Mutating an antibody Fv against a bacterial DUF4440 domain-containing protein

Target sequence: MPTPQKTLIDLEKKFWQSMVNQDTDTALEMLSEPSLMVSSHGAMKFDHASYRKMAEQGNMVVTSFELSDVEVVFPNDATAIVTYHVKQAVAPRGDGKKATQQEMNDSSTWVKNGKGWQCVMHTETPAEAAPTKH

Starting Fv: VH: QVQLVESGGGLIQPGGSLRLSCAVSGFTFEVNTHTWVRQAPGKGLEWVSVITFNGDINYADSVVGRFTISRDNSKNTLYLQMNSLRAEDTAVYYCASIEFAPFSGPVSEYWGQGTLVTVSS VL: DIQMTQSPSTLSASVGDRVTITCRASQSIGMYLAWYQQKPGKAPKLLIYDASLLQSGVPSRFSGSGSGTEFTLTISSLQPDDFATYYCQQRNPSYPWTFGQGTKVDIK

Folding the sequences together gives this model.
Amino acid sequence: MPTPQKTLIDLEKKFWQSMVNQDTDTALEMLSEPSLMVSSHGAMKFDHASYRKMAEQGNMVVTSFELSDVEVVFPNDATAIVTYHVKQAVAPRGDGKKATQQEMNDSSTWVKNGKGWQCVMHTETPAEAAPTKH
Amino acid sequence: QVQLVESGGGLIQPGGSLRLSCAVSGFTFEVNTHTWVRQAPGKGLEWVSVITFNGDINYADSVVGRFTISRDNSKNTLYLQMNSLRAEDTAVYYCASIEFAPFSGPVSEYWGQGTLVTVSS
Amino acid sequence: DIQMTQSPSTLSASVGDRVTITCRASQSIGMYLAWYQQKPGKAPKLLIYDASLLQSGVPSRFSGSGSGTEFTLTISSLQPDDFATYYCQQRNPSYPWTFGQGTKVDIK
């Protein structure tokens, strides 16, 4: 039996992998309706239809990811906050040769209900540039 | 590939009105942020207005009360209604669209090629 | 309103030179800064957003740094294609958004 922490870390990775795989149905199983995304561009409240449109018809896609420094905090039995550093590669859809690397500090808020854990909010801000080669 | 095409520019007298249009291709128009940016001949860039993905609207001080940004999601078209035009409004007007990813936000930004508005007597 | 001041206003450089352009905000804008390149007769092209994130398709010789009130665009080895005017723009959530006055890079 995985620990509660391991369960949330696996869910976060599963969500990232769904973006890499272009598997929107898997992503939507884990997202609340509505959910929030907060970045330097503001707070976006979106439903599953908007997520699908953005994920499937948007130009930029995540092509790879690596999470590090993952922490999980449980304010109570039904709430988890996951924080981490992510190195991600992003590219125009169908043009992986133009991939660029980004380093971000991320968090997700997960809430447990009768359907299991759902992500209700994700935040992302740029991280400092990582040292080259290590 | 997302393309933006501005139209509606031209020559107009001071005090007149003009409506610019920006046709946006692609399927994320209604969840994008859209802006107008202008550039007077030989001058730098000036931000004019924004309508965000949330529908929030803001204007530069130089145009507030005279210009109105709007969008029609069914036509994928952004508008700029310009009233009480002045000589200093003479510029090439660009539209731009900012596209977001829903969970991890790489940003894509697309610009039109501009439409010229000339305000002179 | 947040004023953005670029320096220098104009510079001349040779192919292969390291070029640095500075943008200063009149008050803190966090990391809400973009850099644009514009060539004559063309629309601006986004190079960098959020102060340091390179836009897809932009050569890796371009980089951005800074936060708060001081920001830098660096071209590590200037190429003939880099002749252009460069603008910074702040996108602070407390509108309005504002551009710097521009920096013209002449290749000599």

The site spans target strands (including M44, Q88, V90, E124 and P126), helices (F15, M19 and Y51 to Q57) and loops around S40 and N59. Heavy chain (HC) CDR-H3 sits in the middle, flanked by the other HC loops and the light chain (LC). Numbering is sequential along each chain, with no antibody scheme.

All structures and binding changes here are computational predictions, and none has been checked by measurement. Each mutant is built on and compared with the reference, meaning the best design so far.

1. The mutation being evaluated is LC Y32F, and the resulting Fv is predicted to bind as tightly as the reference. This CDR-L1 ring rests against target S40 with or without its hydroxyl, which appears to add little in the starting pose. The tyrosine stays.

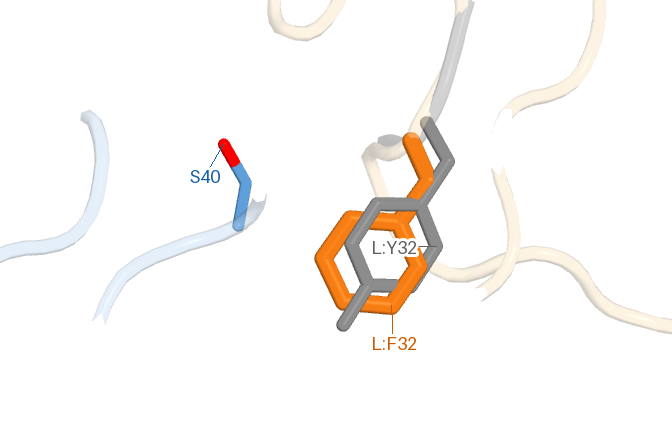
LC Y32F beside target S40, with the old side chain in gray, the new one in orange and target residues in blue. Throughout, dashed lines are the polar contacts of just the one model drawn; only those that persist from model to model count as bonds in the text.

2. For HC G105Y, the prediction is no change from the reference. The CDR-H3 glycine offers only a backbone hydrogen bond to target E124. Tyrosine keeps that, bonds to target S40 and H41, and spreads over S39, M104 and P126. However, HC S104 loses its own bond to E124, and both it and HC F103 leave target W16. Gains and losses may cancel, and glycine is retained.

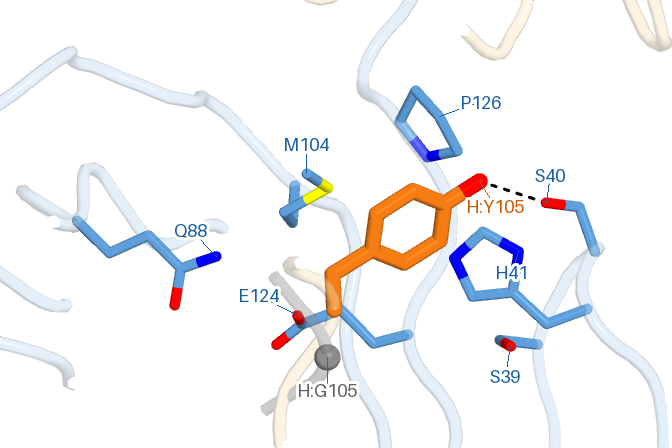
HC G105Y among target S39, S40, H41, M104, E124 and P126.

3. Predicted affinity after HC T28Y, N54L and F100W stands below that of the reference. HC Y28 moves off target Q57 toward S50, K53 and M54, while HC W100 adds target A43 to its contacts with H41 and M44. HC L54 cannot make asparagine's hydrogen bond to the A43 backbone, and the salt bridge from HC E30 to target K53 disappears. The extra bulk may not repay the lost polar contacts, though no single mutation can be blamed.

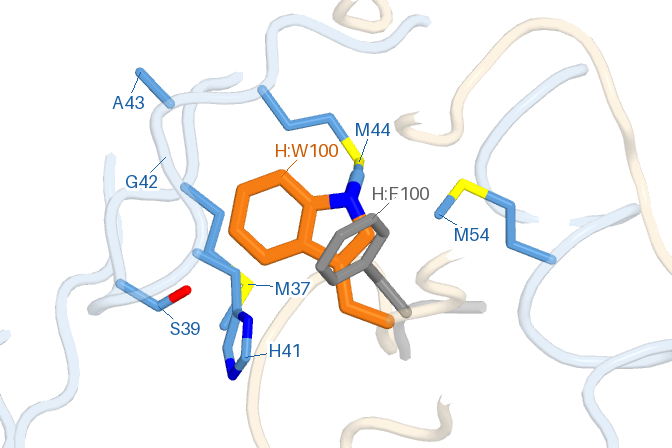
HC F100W near target H41, A43 and M44.

4. If HC P102Y, LC L53F and LC L54F are made, the Fv is expected to bind about equally well. HC Y102 keeps target Y51 and M54 and trades A55 for M44, F46 and S50. In CDR-L2, F53 covers the same target Q102, M104 and P126 as leucine, and F54 settles against target T100. Hydrogen bonds from HC N54 and LC S56 go. The rings fit without net benefit and are not kept.

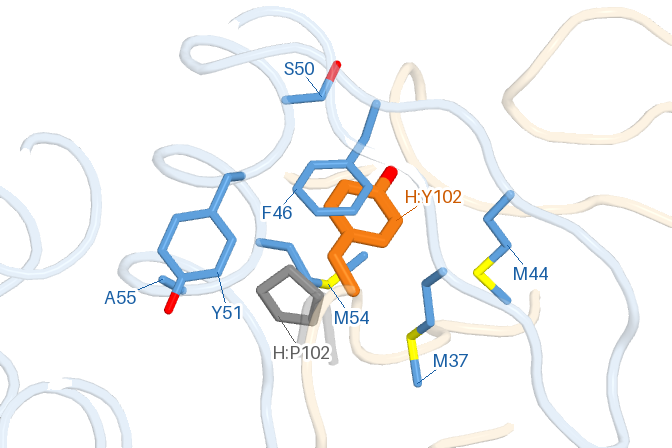
HC P102Y among target M44, F46, S50, Y51 and M54.

5. The HC S108Q mutant's modelled binding parallels the reference. Serine, late in CDR-H3, only grazes target N59 and M60. The longer glutamine lies against M60, but a polar amide beside methionine apparently earns little, so the reference is unchanged.

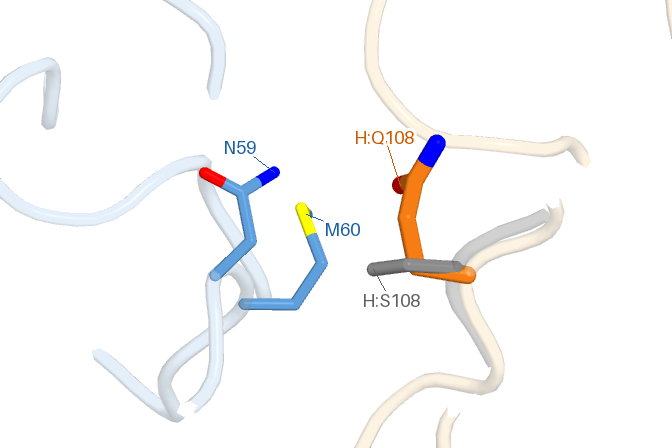
HC S108Q next to target N59 and M60.

6. Here the mutation is HC F100D, and the Fv is predicted to be about as tight a binder as the reference. Aspartate still contacts target H41 and M44 and adds a hydrogen bond to H41, while HC N54 switches its backbone partner from target A43 to K45. A polar bond can seemingly stand in for the ring here, but phenylalanine stays.

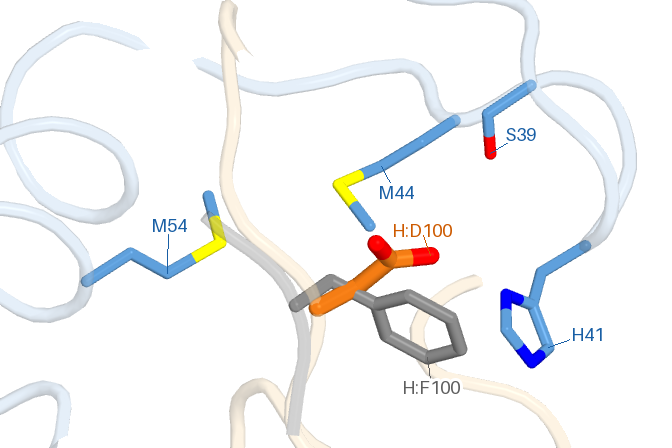
HC F100D beside target H41 and M44.

7. HC F27Q gives no predicted change against the target. Both side chains at this CDR-H1 position lean on target Q57, so that contact does not seem to need an aromatic ring. LC S56 loses its bond to the target K98 backbone at no evident cost. The mutation is not carried forward.

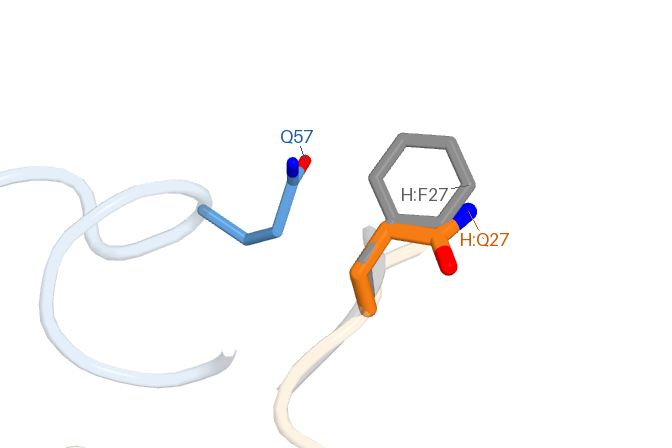
HC F27Q alongside target Q57.

8. With HC G105K, computed affinity falls below that of the reference. Lysine forms a salt bridge with target E124, but the backbone bond from this position and the bond from HC S104 to E124 are lost, as is LC S56's bond to target K98. Tyrosine also displaced the S104 bond, yet kept the backbone one and added broad contact. One salt bridge is probably too little compensation.

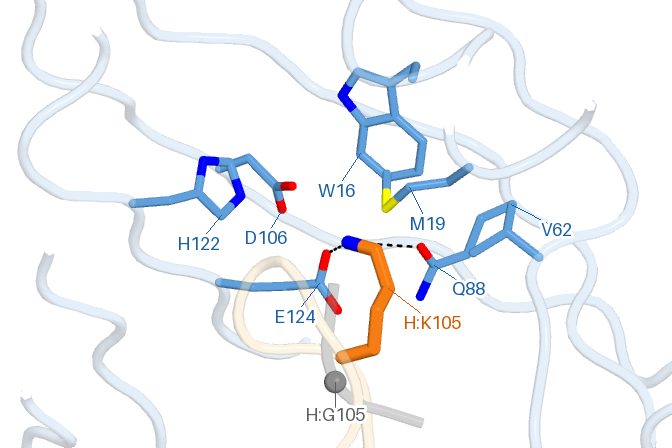
HC G105K with target W16, Q88, H122 and E124.

9. If HC T28P is made, the Fv is predicted to bind better. Threonine contacts only target Q57, whereas proline nestles against K53, Q57 and G58. HC V2 now reaches target N59, and HC E99 adds a hydrogen bond to the target M60 backbone. Some contacts go, including HC S104's bond to target Q88. The compact, rigid ring plausibly seats CDR-H1 better against the helix end. This mutant becomes the reference.

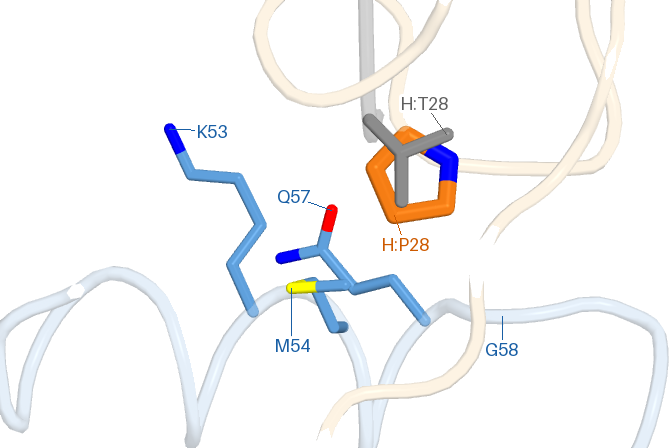
HC T28P against target K53, M54, Q57 and G58.

10. The mutant with HC F53M, HC P102M and LC L53V underperforms the reference in predicted binding. In CDR-H2, the ring spans target H41, A43 and M44, but methionine keeps only M44. HC M102 gives up target M54 and A55 for M37 and F46, and LC V53 swaps target M104 for Q102. The reference's hydrogen bonds from LC Y32 to the target S40 backbone and from LC D50 to target H41 also vanish. A looser hold on that loop is one possible cause.

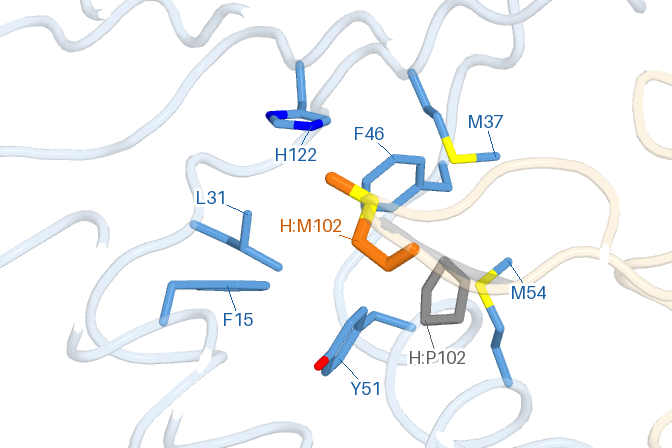
HC P102M among target M37, F46, Y51 and M54.

11. Next under evaluation are HC E99I, LC D50L and LC L53W, giving a far looser predicted binder than the reference. HC E99 bonds to the backbone of target N59 and M60, whereas isoleucine hardly reaches N59. LC L50 contacts target S40 and P126 but forfeits aspartate's bonds to S40 and H41. LC W53 adds target Q102. Stripping two polar anchors likely explains the large drop, though their shares cannot be separated.

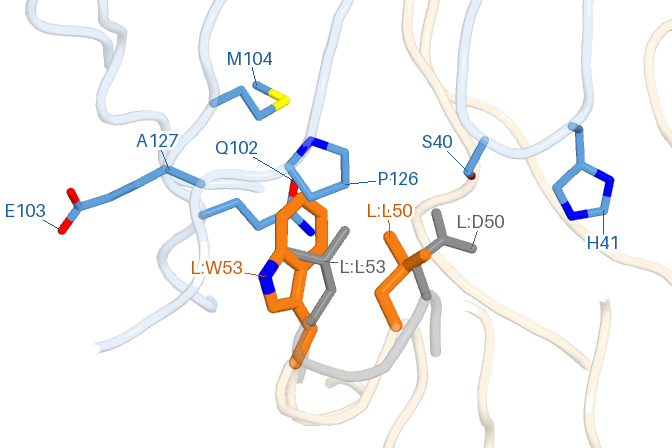
LC L53W and D50L near target S40, H41, Q102, M104 and P126.

12. For HC F103L with LC Y49W and D50Y, the prediction is a regression from the reference. HC F103 occupies a largely hydrophobic pocket of target F15, W16, M19 and H122. Leucine keeps F15 and H122 but shifts toward L31, M37, F46 and Y51. LC W49, in the framework, loses tyrosine's bond to target Q102 and finds no lasting contact. LC Y50 bonds to target S40 but no longer to H41. Any of these could contribute.

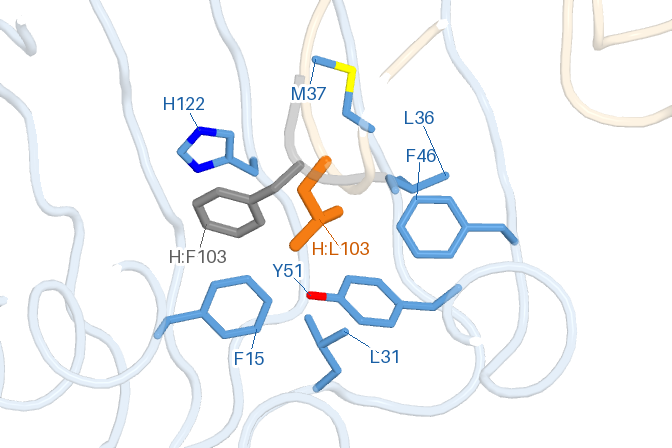
HC F103L among target F15, L31, M37, F46, Y51 and H122.

13. Expected affinity after HC F53W, HC G105S and LC D50F is below that of the reference. HC W53, despite its size, retains only target M44. HC S105 bonds to target E124 through backbone and side chain, where glycine in this reference makes only glancing contact. LC F50 cannot reproduce aspartate's bonds to target S40 and H41, and LC Y32 loses its bond too. As in mutant 10, the S40 loop looks less well held.

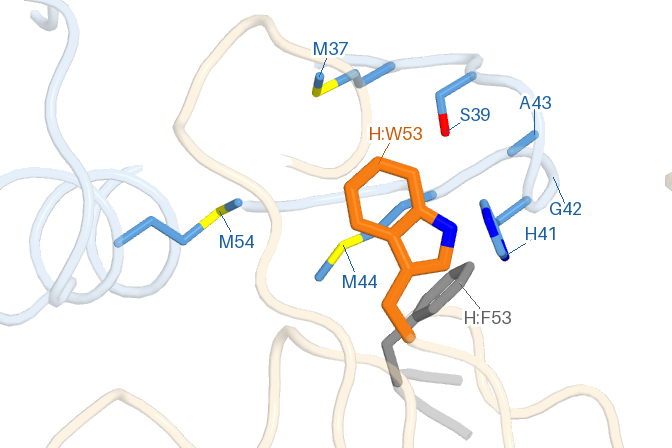
HC F53W near target H41, G42, A43 and M44.

14. If HC E30D, HC G105R and LC Y32R are made, the Fv is predicted to bind worse. HC D30 preserves the salt bridge to target K53. HC R105 gains one to target E124 and a hydrogen bond to Q102, while LC R32 keeps the bond to the target S40 backbone without the ring's packing. HC F103 slides away from target W16 and M19. The result echoes G105K, although the arginine at 105 is not isolated here.

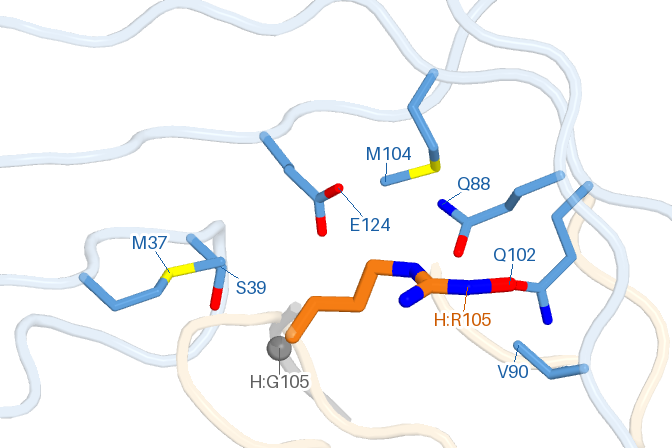
HC G105R near target Q102, M104 and E124.

15. Modelled binding with HC F100N, HC A101R and LC S56R underperforms the reference. HC N100 keeps target M44 but loses H41, which aspartate held. HC R101 reaches the target M60 backbone and V61, where alanine only brushed M54. LC R56 trades a bond to the target K98 backbone for contact with P92 and T100. LC Y32 again loses its bond to target S40. The contacts do not single out a cause.

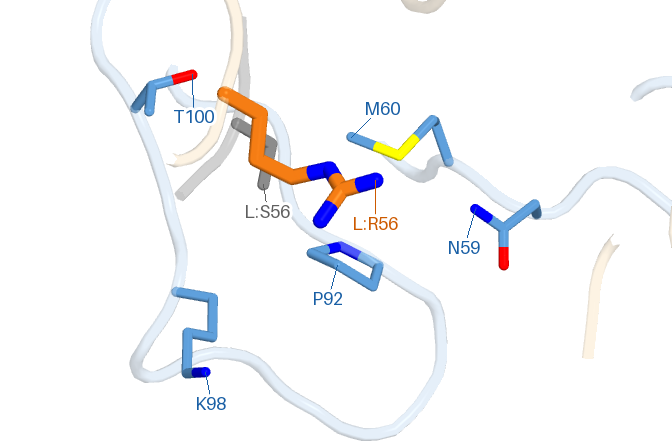
LC S56R near target M60, P92, K98 and T100.

16. The mutations evaluated here are HC N32S, P106A and S108M, and the result is a tighter predicted binder than the reference. HC position 32 has no stable target contact before or after. HC A106 meets target V90, where proline lay against H41, and HC M108 extends beyond target M60 to A91 and P92. HC S104 regains its bond to target Q88, and HC G105 its backbone bond to E124. A long nonpolar side chain plausibly suits this patch better than glutamine did, but the three share the credit. All enter the new reference.

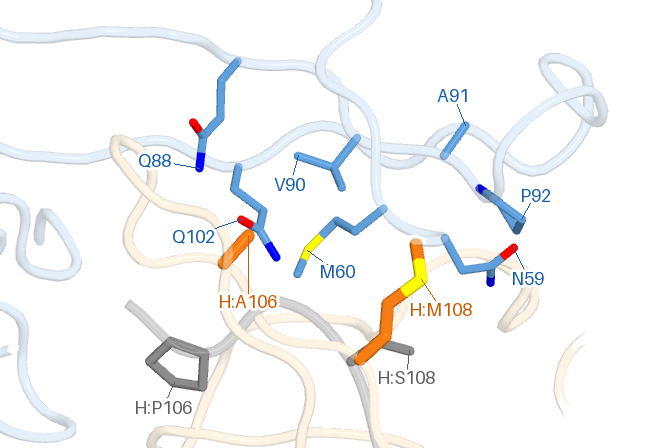
HC P106A and S108M near target M60, V90, A91 and P92, with the old binder laid onto the new pose.

17. For HC E30R, the prediction is no change from the reference. Glutamate forms a salt bridge with target K53, while arginine makes no persistent target contact. The LC Q55 backbone picks up a bond to target T100. Since even charge reversal is tolerated, this bridge probably contributes little, and glutamate stays.

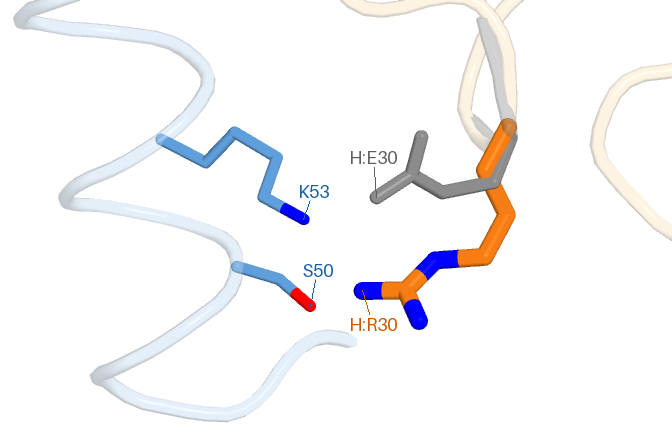
HC E30R near target S50 and K53.

The best design overall is mutant 16, carrying HC T28P, N32S, P106A and S108M with the LC unchanged. It is predicted to bind far better than the starting Fv, and its interface is modelled with confidence.

Final Fv: VH: QVQLVESGGGLIQPGGSLRLSCAVSGFPFEVSTHTWVRQAPGKGLEWVSVITFNGDINYADSVVGRFTISRDNSKNTLYLQMNSLRAEDTAVYYCASIEFAPFSGAVMEYWGQGTLVTVSS VL: DIQMTQSPSTLSASVGDRVTITCRASQSIGMYLAWYQQKPGKAPKLLIYDASLLQSGVPSRFSGSGSGTEFTLTISSLQPDDFATYYCQQRNPSYPWTFGQGTKVDIK

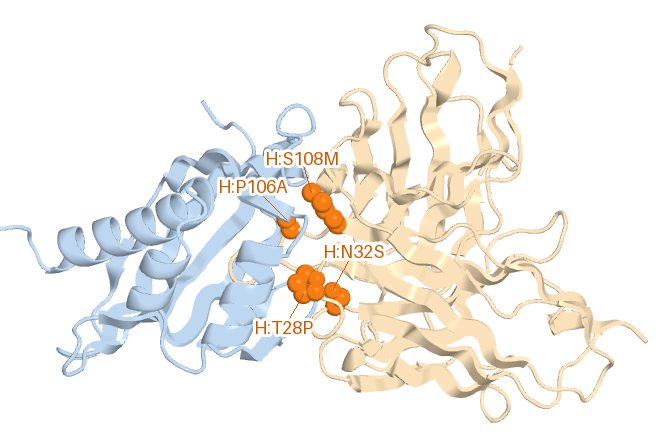
The whole final complex, with the target in pale blue, the binder in pale orange and side chains that differ from the start as orange spheres.

For this target, the predictions favor a CDR-H3 that combines nonpolar fit with hydrogen bonds. HC F103 fills the pocket at target F15, M19 and H122, HC E99 holds the N59 and M60 backbone, and HC S104 and G105 engage Q88 and E124. The favored additions are proline at HC 28 against the helix end and, as part of a set, small alanine at HC 106 and long, nonpolar methionine at HC 108 over target V90 to P92.

Around target S40 to M44, the models favor keeping HC F53, LC Y32 and the polar LC D50, with LC Y49 bonding to target Q102. Evidence for these, and for HC E99 and F103, comes from combined mutants. HC 27 and 30 look permissive, and HC 100 accepts phenylalanine or aspartate. The predictions argue against a positive charge at HC 105, trading polar anchors for hydrophobic side chains, and adding bulk merely to touch more of the target.